# Design review: a minibinder for an Actinoplanes oxidoreductase

The starting design is a 64-residue minibinder with four helices, set against an oxidoreductase from Actinoplanes.

Starting design: MKEFEEKLRRKLKEKGVDYEKFSEWARKGFSRPDVKEKWISYLGMSDGPDAEVRFALLLLEIIF

Target: MSALPPELRGLIETGPLAHLSTINANGSPQVSVIWIGVDGDDVVSGHLSWNAKLRNVERDPRVVLSFDARRQPGVFLAEHAVLRARAEIEPGEQAWELLDRLAKVYLAPDATFPAPRTSGWVIRYHVERIGGVGPWTSPA

Predicted complex (target, then binder):
């Protein structure tokens, strides 16, 4: 998948709470709530601790993201996206910078991110399939 | 309420984050009606006396 459909990019930029699914060492699923952003044609998330989702991605890069759009007046079913992706981990202070930027989207434009500026991890999601219900899916 | 606050303090200490700064940041975000409505409705969180501290705990889990 070389480009994000404009409507999907738009949804991501509204700050939907995303559920990230990763694969545990024993093959069972692990799910967490994350913030997501767009960087070029990729989806990204930032994290300041080395945790289970990062350990899982390091071992097995296959992931799924799911997130909802706001319900629209007159629409029978709320739209949502399901992204199948391969994840890549990028260490550095850009994780803090991403989280500071996303805090303005998810909380408020005037929010000041309170965590100390430290090195963390960005997860970069190379999207392979786009599903769900909405204009980001092909009718046929 | 005290149980959630104690958990928040402990986790913030583990992460090296100032409790007062983090708590004020979370409170300011949660006090906005559009943010509060989104997070309570979207995540199924109840609006009760411990909502702010539970919101702060969720932010901590997202960030770290």
């Amino acid at each position: 998948m070389s480009a994000l459909p404009p409507e999907l990019r738009g949804l991501i930029e509204t700050g939907p709470l995303a559920h990230l699914s990763t694969i545990n060492a024993n093959g069972s699923p692990q799910v967490s709530v994350i913030w997501i952003g767009v960087d070029g044609d990729d989806v990204v998330s930032g994290h300041l601790s080395w945790n289970a989702k990062l350990r899982n991605v390091e071992r097995d890069p296959r992931v799924v993201l799911s997130f909802d759009a706001r319900r629209q007046p007159g629409v029978f079913l709320a739209e949502h996206a399901v992204l199948r992706a391969r994840a890549e981990i990028e260490p550095g202070e850009q994780a803090w910078e991403l989280l500071d930027r996303l805090a303005k989207v998810y909380l408020a434009p005037d929010a000041t991110f309170p965590a100390p500026r430290t090195s963390g991890w960005v997860i970069r999601y190379h999207v392979e399939r786009i599903g769900g219900v909405g204009p980001w899916t092909s009718p046929a | 309420m005290k149980e959630f606050e104690e958990k928040l303090r402990r986790k913030l200490k583990e992460k090296g984050v100032d409790y007062e700064k983090f708590s004020e940041w979370a409170r300011k975000g949660f006090s906005r009606p559009d943010v509060k409505e989104k997070w309570i409705s979207y995540l199924g969180m109840s609006d009760g006396p411990d909502a702010e501290v539970r919101f702060a705990l969720l932010l901590l889990e997202i960030i770290f």

The binder's Trp25, in helix 2, and Leu59, in helix 4, share a hydrophobic patch around target Trp35 and Leu107. Helix 3 covers target Leu17, while the binder's C-terminal end lies along target Leu48 and Ser49. Every structure and effect described here is computed rather than measured.

## 1. Aspartate at 59

Consider aspartate in place of Leu59, which is predicted to worsen binding greatly. In the starting design, this leucine rests against target Trp35 and Leu107, whereas the variant has no reliable placement on the target. Burying a charge against those nonpolar side chains is probably too costly.

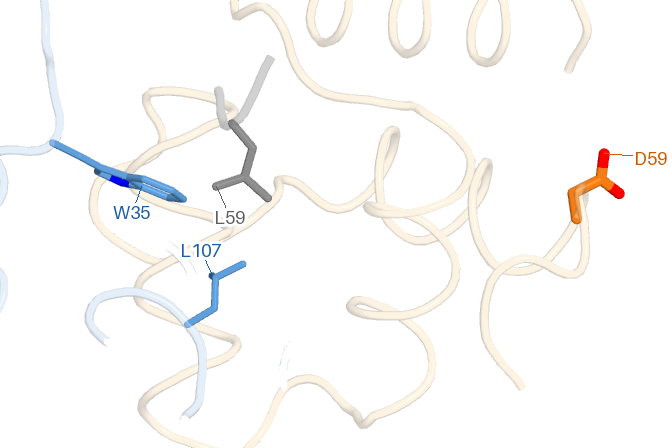
Aspartate in place of Leu59, overlaid on the earlier pose, with the old side chain gray, the new one orange, and target Trp35 and Leu107 blue. In every panel, a dashed line is a polar contact in that particular model; the discussion ignores those that don't recur across predictions.

## 2. Tyrosine at 39

Here's my read on tyrosine in place of Trp39: a gain in predicted affinity. Both rings reach from helix 3 to target Leu17, but tyrosine adds a hydrogen bond to target Trp35, a plausible source of the gain. Binder Lys38 also picks up target Leu17, and binder Ile63 meets target Leu99. The mutation is carried forward.

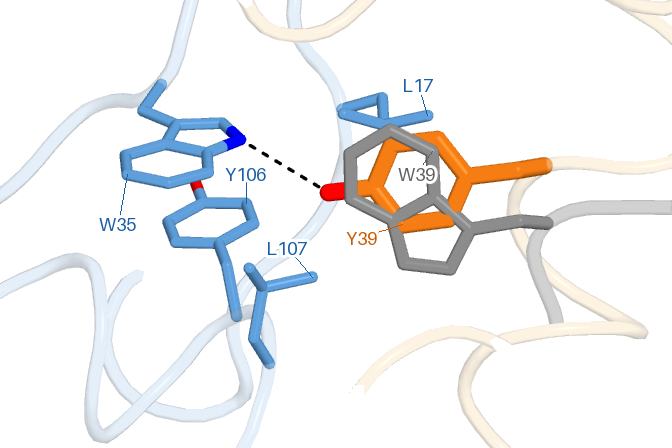
Tyrosine in place of Trp39, with target Leu17, Trp35, Tyr106 and Leu107.

## 3. Methionine at 15, tryptophan at 39

Owing to methionine in place of Lys15 and tryptophan in place of Tyr39, the modelled complex weakens. In helix 1, methionine only grazes target Ser49, to which lysine donates a hydrogen bond. Tryptophan keeps target Leu17 but gives up the bond to target Trp35, and some packing elsewhere lapses. Either mutation could contribute, and neither is kept.

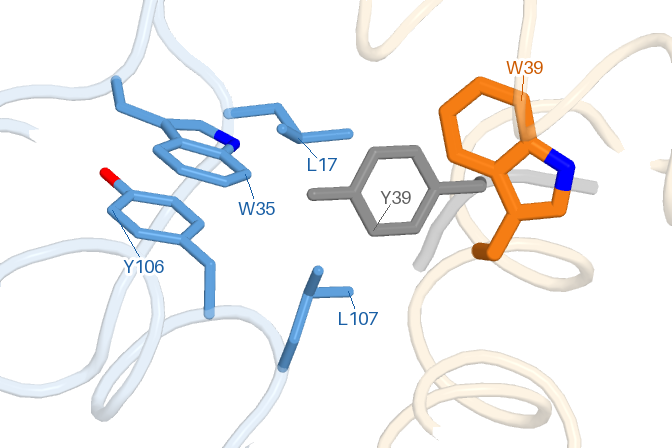
Tryptophan in place of Tyr39, with target Leu17, Trp35, Tyr106 and Leu107.

## 4. Asparagine at 38

If you put asparagine in place of Lys38, predicted binding stays about level. This helix 3 position still hydrogen-bonds to the backbone of target Gly15. It loses its packing against target Leu17, and binder Arg32 leaves target Ala108, apparently at little cost. Lysine stays.

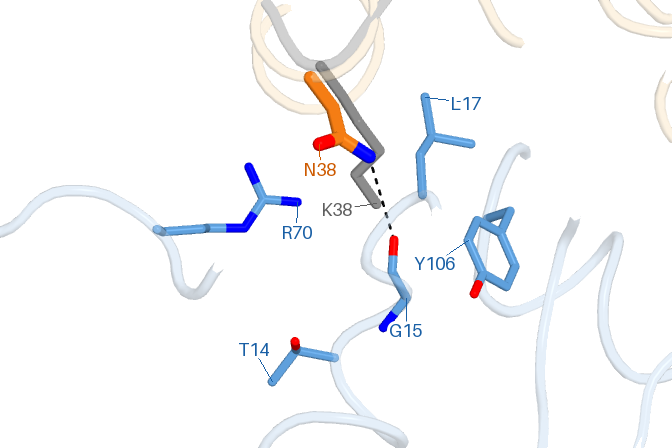
Asparagine in place of Lys38, with target Thr14, Gly15, Leu17 and Arg70.

## 5. Phenylalanine at 17, glutamine at 63

The binder bearing phenylalanine in place of Val17 and glutamine in place of Ile63 is expected to engage the target far less tightly than the best design so far. Binder Val17 lies in a loop against target Ala115 and Pro116, while binder Ile63 contacts target Leu48, Leu99 and Phe113. The variant finds no dependable pose. Crowding at the loop or a polar amide among hydrophobic neighbours could be responsible. Both mutations are dropped.

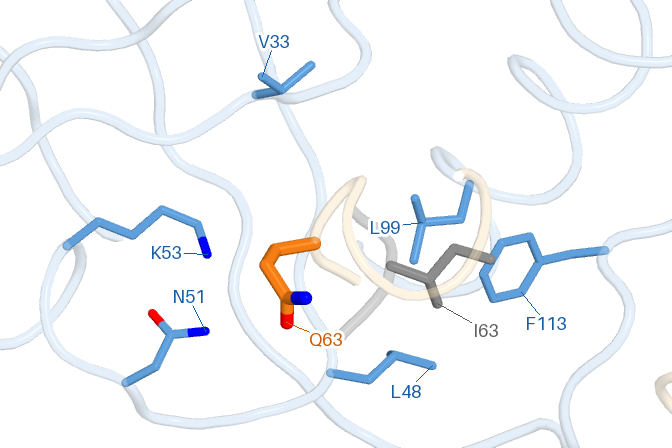
Glutamine in place of Ile63, with target Leu48, Asn51, Leu99 and Phe113.

## 6. Phenylalanine at 25, alanine at 63

With phenylalanine in place of Trp25 and alanine in place of Ile63, the variant's predicted engagement with the target intensifies. Phenylalanine retains target Trp35, Leu107, Phe113 and Pro114, and adds Ala103, Ala111 and Thr112. Alanine stops packing against target Leu48 but keeps the backbone hydrogen bond to it, along with contacts to target Leu99 and Phe113.

Elsewhere, binder Lys28 reaches target Ala108 and Ala111, and the backbone of binder Ile62 bonds to target His47. The smaller side chains may let the helices settle closer, though their contributions cannot be separated. Both are carried forward.

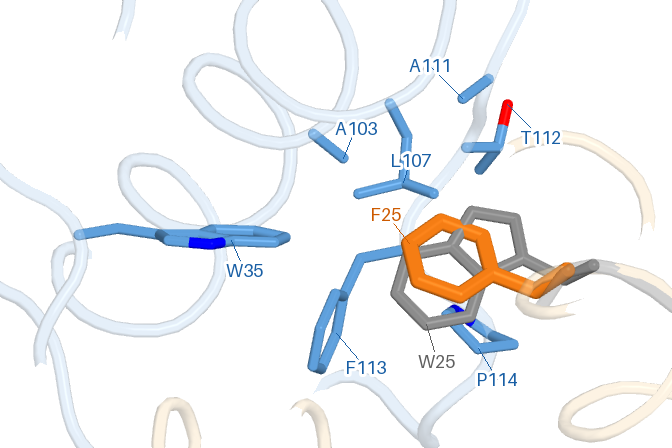
Phenylalanine in place of Trp25, with target Trp35, Ala103, Leu107 and Ala111 through Pro114.

## 7. Arginine at 21, phenylalanine at 59

Consider arginine in place of Lys21 and phenylalanine in place of Leu59, which together sharply worsen predicted binding. Position 21, in helix 2, only brushes target Pro114 either way. Phenylalanine keeps target Trp35 but trades Leu107 for Phe113 and Pro114. A poor fit for the larger ring seems the likelier cause, although arginine may share the blame. Neither is kept.

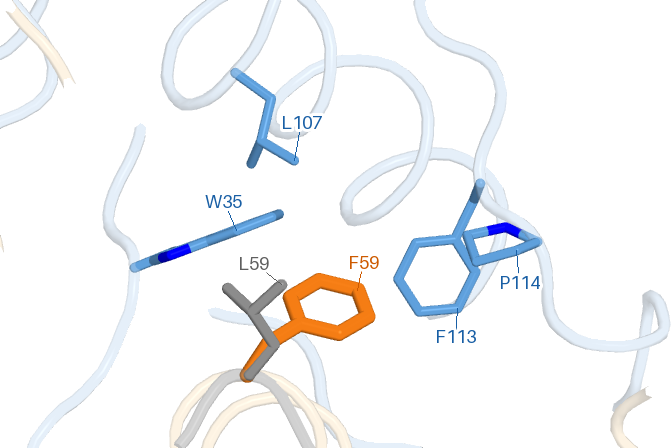
Phenylalanine in place of Leu59, with target Trp35, Leu107, Phe113 and Pro114.

## 8. Glutamate at 22, leucine at 32

My read on glutamate in place of Phe22 and leucine in place of Arg32 is a large loss in predicted affinity. Binder Phe22, in helix 2, covers target Pro114. Binder Arg32, in the following loop, touches target Ala108 and hydrogen-bonds to the backbone of target Leu107. The variant's position is uncertain, perhaps because one mutation charges a nonpolar contact and the other removes a side-chain donor. Both are dropped.

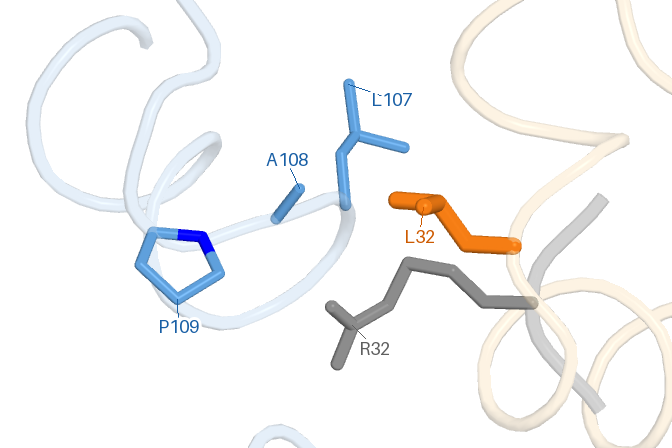
Leucine in place of Arg32, with target Leu107, Ala108 and Pro109.

## 9. Methionine at 59

Owing to methionine in place of Leu59, the computed complex weakens. Methionine touches the same target residues, Trp35 and Leu107, so the local contacts do not explain the result. Binder Phe25 and Lys28 both lose target Ala111, and Lys28 also loses target Ala108, suggesting a shift in how helix 2 sits. Leucine stays.

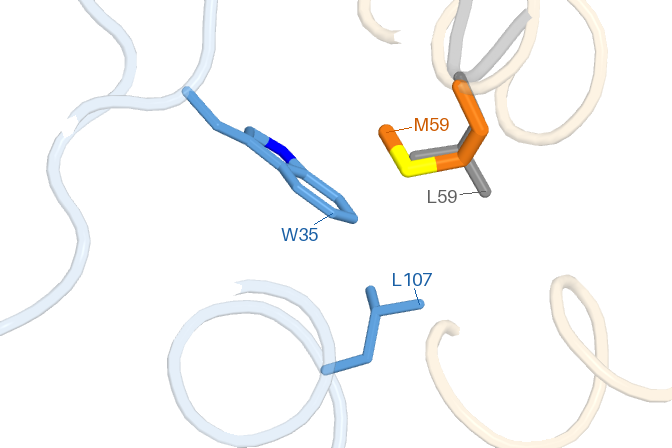
Methionine in place of Leu59, with target Trp35 and Leu107.

## 10. Glutamate at 62

If you put glutamate in place of Ile62, predicted binding falls steeply. From helix 4, isoleucine spans target Val33, Ile34 and Trp35, and its backbone bonds to target His47. Glutamate keeps only Val33 and Trp35, while the contacts of binder Phe64 rearrange and binder Phe22 leaves target Pro114. This nonpolar surface probably offers a carboxylate little in return for shedding water. Isoleucine stays.

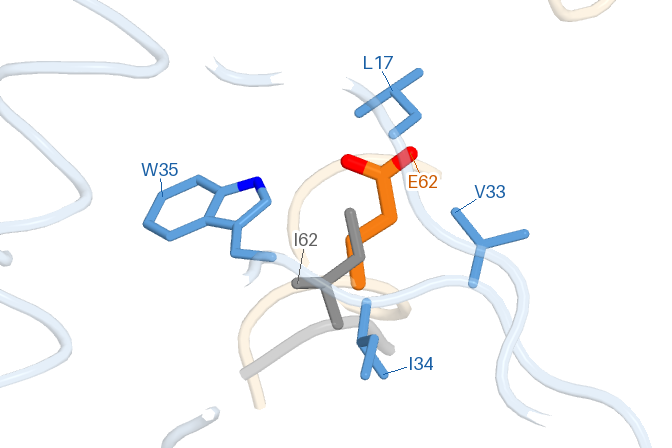
Glutamate in place of Ile62, with target Leu17, Val33, Ile34 and Trp35.

## 11. Lysine at 4, tryptophan at 39

The binder bearing lysine in place of Phe4 and tryptophan in place of Tyr39 is predicted to hold the target less tightly than the best design so far. Position 4, in helix 1, has no lasting target contact in either form. Tryptophan touches target Leu17 and Trp35 but lacks tyrosine's hydrogen bond. That fits variants 2 and 3, though lysine could also affect the binder's fold. Neither mutation is kept.

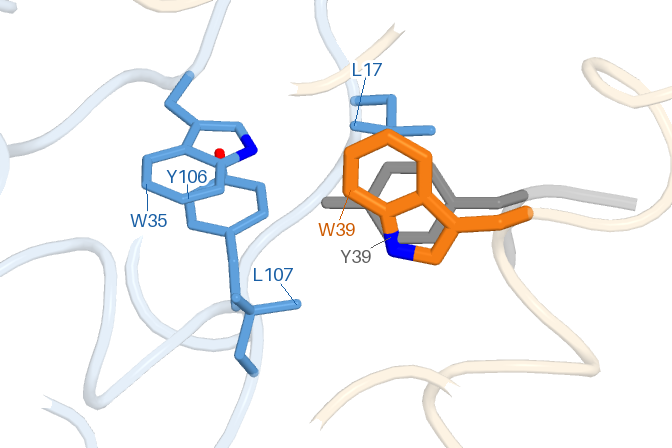
Tryptophan in place of Tyr39, with target Leu17, Trp35, Tyr106 and Leu107.

## 12. Glutamate at 15

With glutamate in place of Lys15, the variant's modelled engagement remains about steady. Either side chain hydrogen-bonds to target Ser49, plausibly because a serine hydroxyl can both donate and accept. Binder Lys28 loses its salt bridge to target Asp110, and some nearby packing goes too, without evident penalty. Lysine stays.

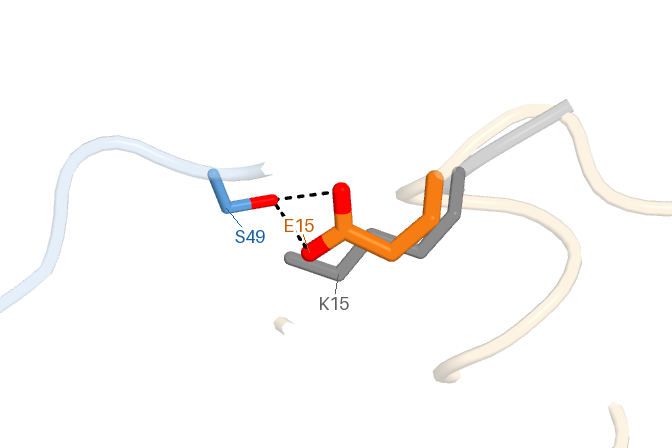
Glutamate in place of Lys15, with target Ser49.

## 13. Phenylalanine at 39, alanine at 59

Consider phenylalanine in place of Tyr39 and alanine in place of Leu59, a pair expected to worsen binding severely. Neither new side chain holds a consistent contact, so position 39 gives up target Leu17 and Trp35, and position 59 gives up target Trp35 and Leu107. Removing a hydroxyl and hydrophobic bulk together probably leaves this patch poorly covered. Both mutations are dropped.

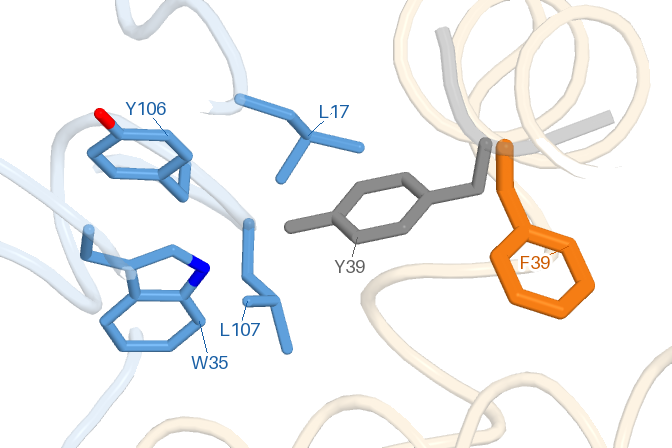
Phenylalanine in place of Tyr39, with target Leu17, Trp35, Tyr106 and Leu107.

## 14. Histidine at 62

Here's my read on histidine in place of Ile62: a loss in computed affinity. Histidine retains target Val33 but loses Ile34, Trp35 and the bond to His47. Next door, binder Ala63 loses target Leu99 and its backbone bond to target Leu48. As with glutamate, a polar group seems a poor substitute for a branched hydrocarbon here. Isoleucine stays.

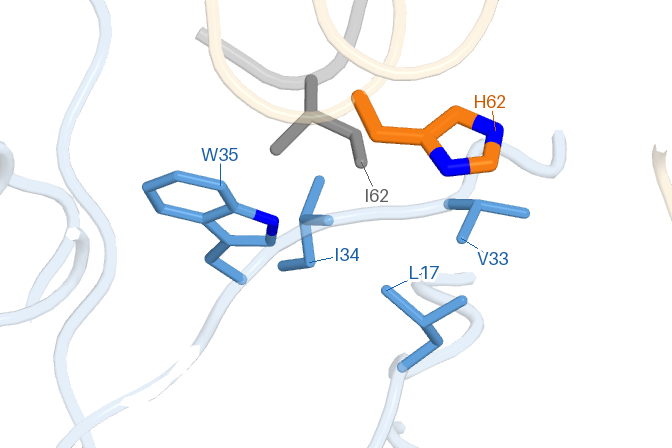
Histidine in place of Ile62, with target Leu17, Val33, Ile34 and Trp35.

## 15. Tyrosine at 38

Owing to tyrosine in place of Lys38, the modelled complex strengthens. Lysine bonds to the backbone of target Thr14 and Gly15 and leans on target Leu17. Tyrosine bonds instead to the backbone of that leucine and packs against both it and target Arg70. The ring's broader contact may supply what lysine and asparagine lack. Binder Phe25 loses target Ala111, and binder Ile62 its bond to target His47, but the mutation is carried forward.

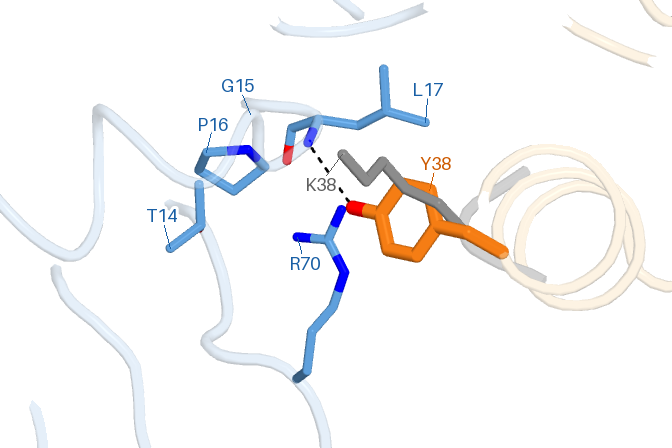
Tyrosine in place of Lys38, with target Thr14 through Leu17 and Arg70.

## 16. Alanine at 58

If you put alanine in place of Leu58, predicted binding goes down. This helix 4 leucine only skims target Val33, and alanine makes no persistent contact. However, binder Phe55, Ala63 and Phe64 lose their packing against target Leu107, Leu99 and Ser49 respectively, while other contacts form. Leucine may help position the helix, and it stays.

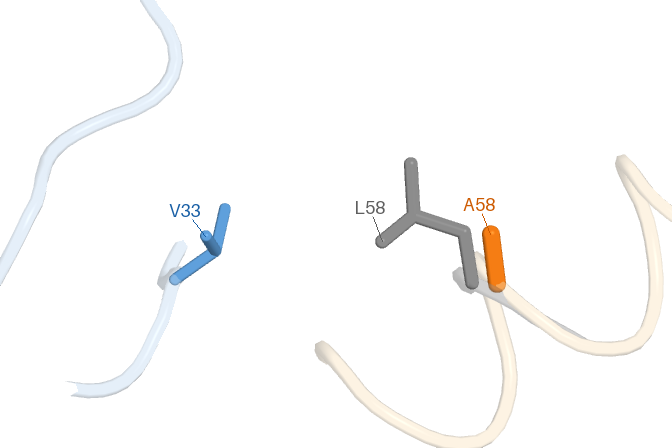
Alanine in place of Leu58, with target Val33.

## The final design and what the target wants

The best design overall is variant 15, which carries Phe25, Tyr38, Tyr39 and Ala63. It is predicted to bind far better than the starting design, with a confidently modelled interface.

Final design: MKEFEEKLRRKLKEKGVDYEKFSEFARKGFSRPDVKEYYISYLGMSDGPDAEVRFALLLLEIAF

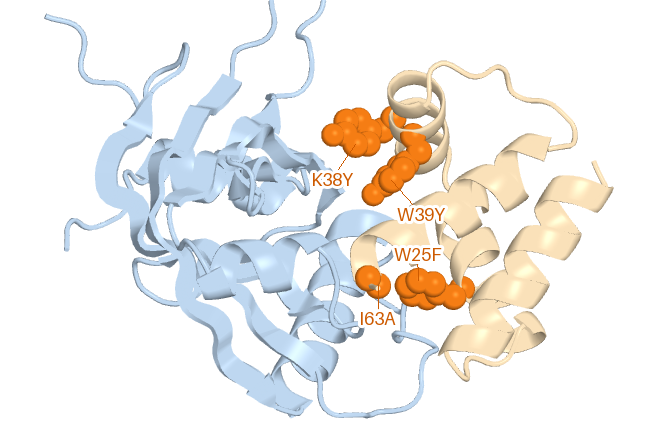
The final complex, with the target pale blue, the binder pale orange and the side chains that differ from the start as orange spheres.

The predictions favor branched hydrophobic side chains at the centre: binder Leu59 against target Trp35 and Leu107, and binder Ile62 along target Val33 to Trp35. Even methionine falls short at 59, and binder Leu58 is worth keeping despite its marginal contact. Over target Leu17 they favor tyrosines at binder positions 38 and 39, each combining ring packing with a hydrogen bond. Binder Phe25 and Ala63 are favored as a pair, with the ring against target Leu107 and Phe113 and the alanine's backbone bonded to target Leu48.

Binder position 15 appears to tolerate either charge. The predictions argue against acidic residues at 59 or 62, histidine at 62 and tryptophan at 39. On the less direct evidence of paired mutations, they also discourage phenylalanine or alanine at 59, a bulky 17 combined with a polar 63, and giving up the nonpolar ring at 22 together with the hydrogen-bond donor at 32.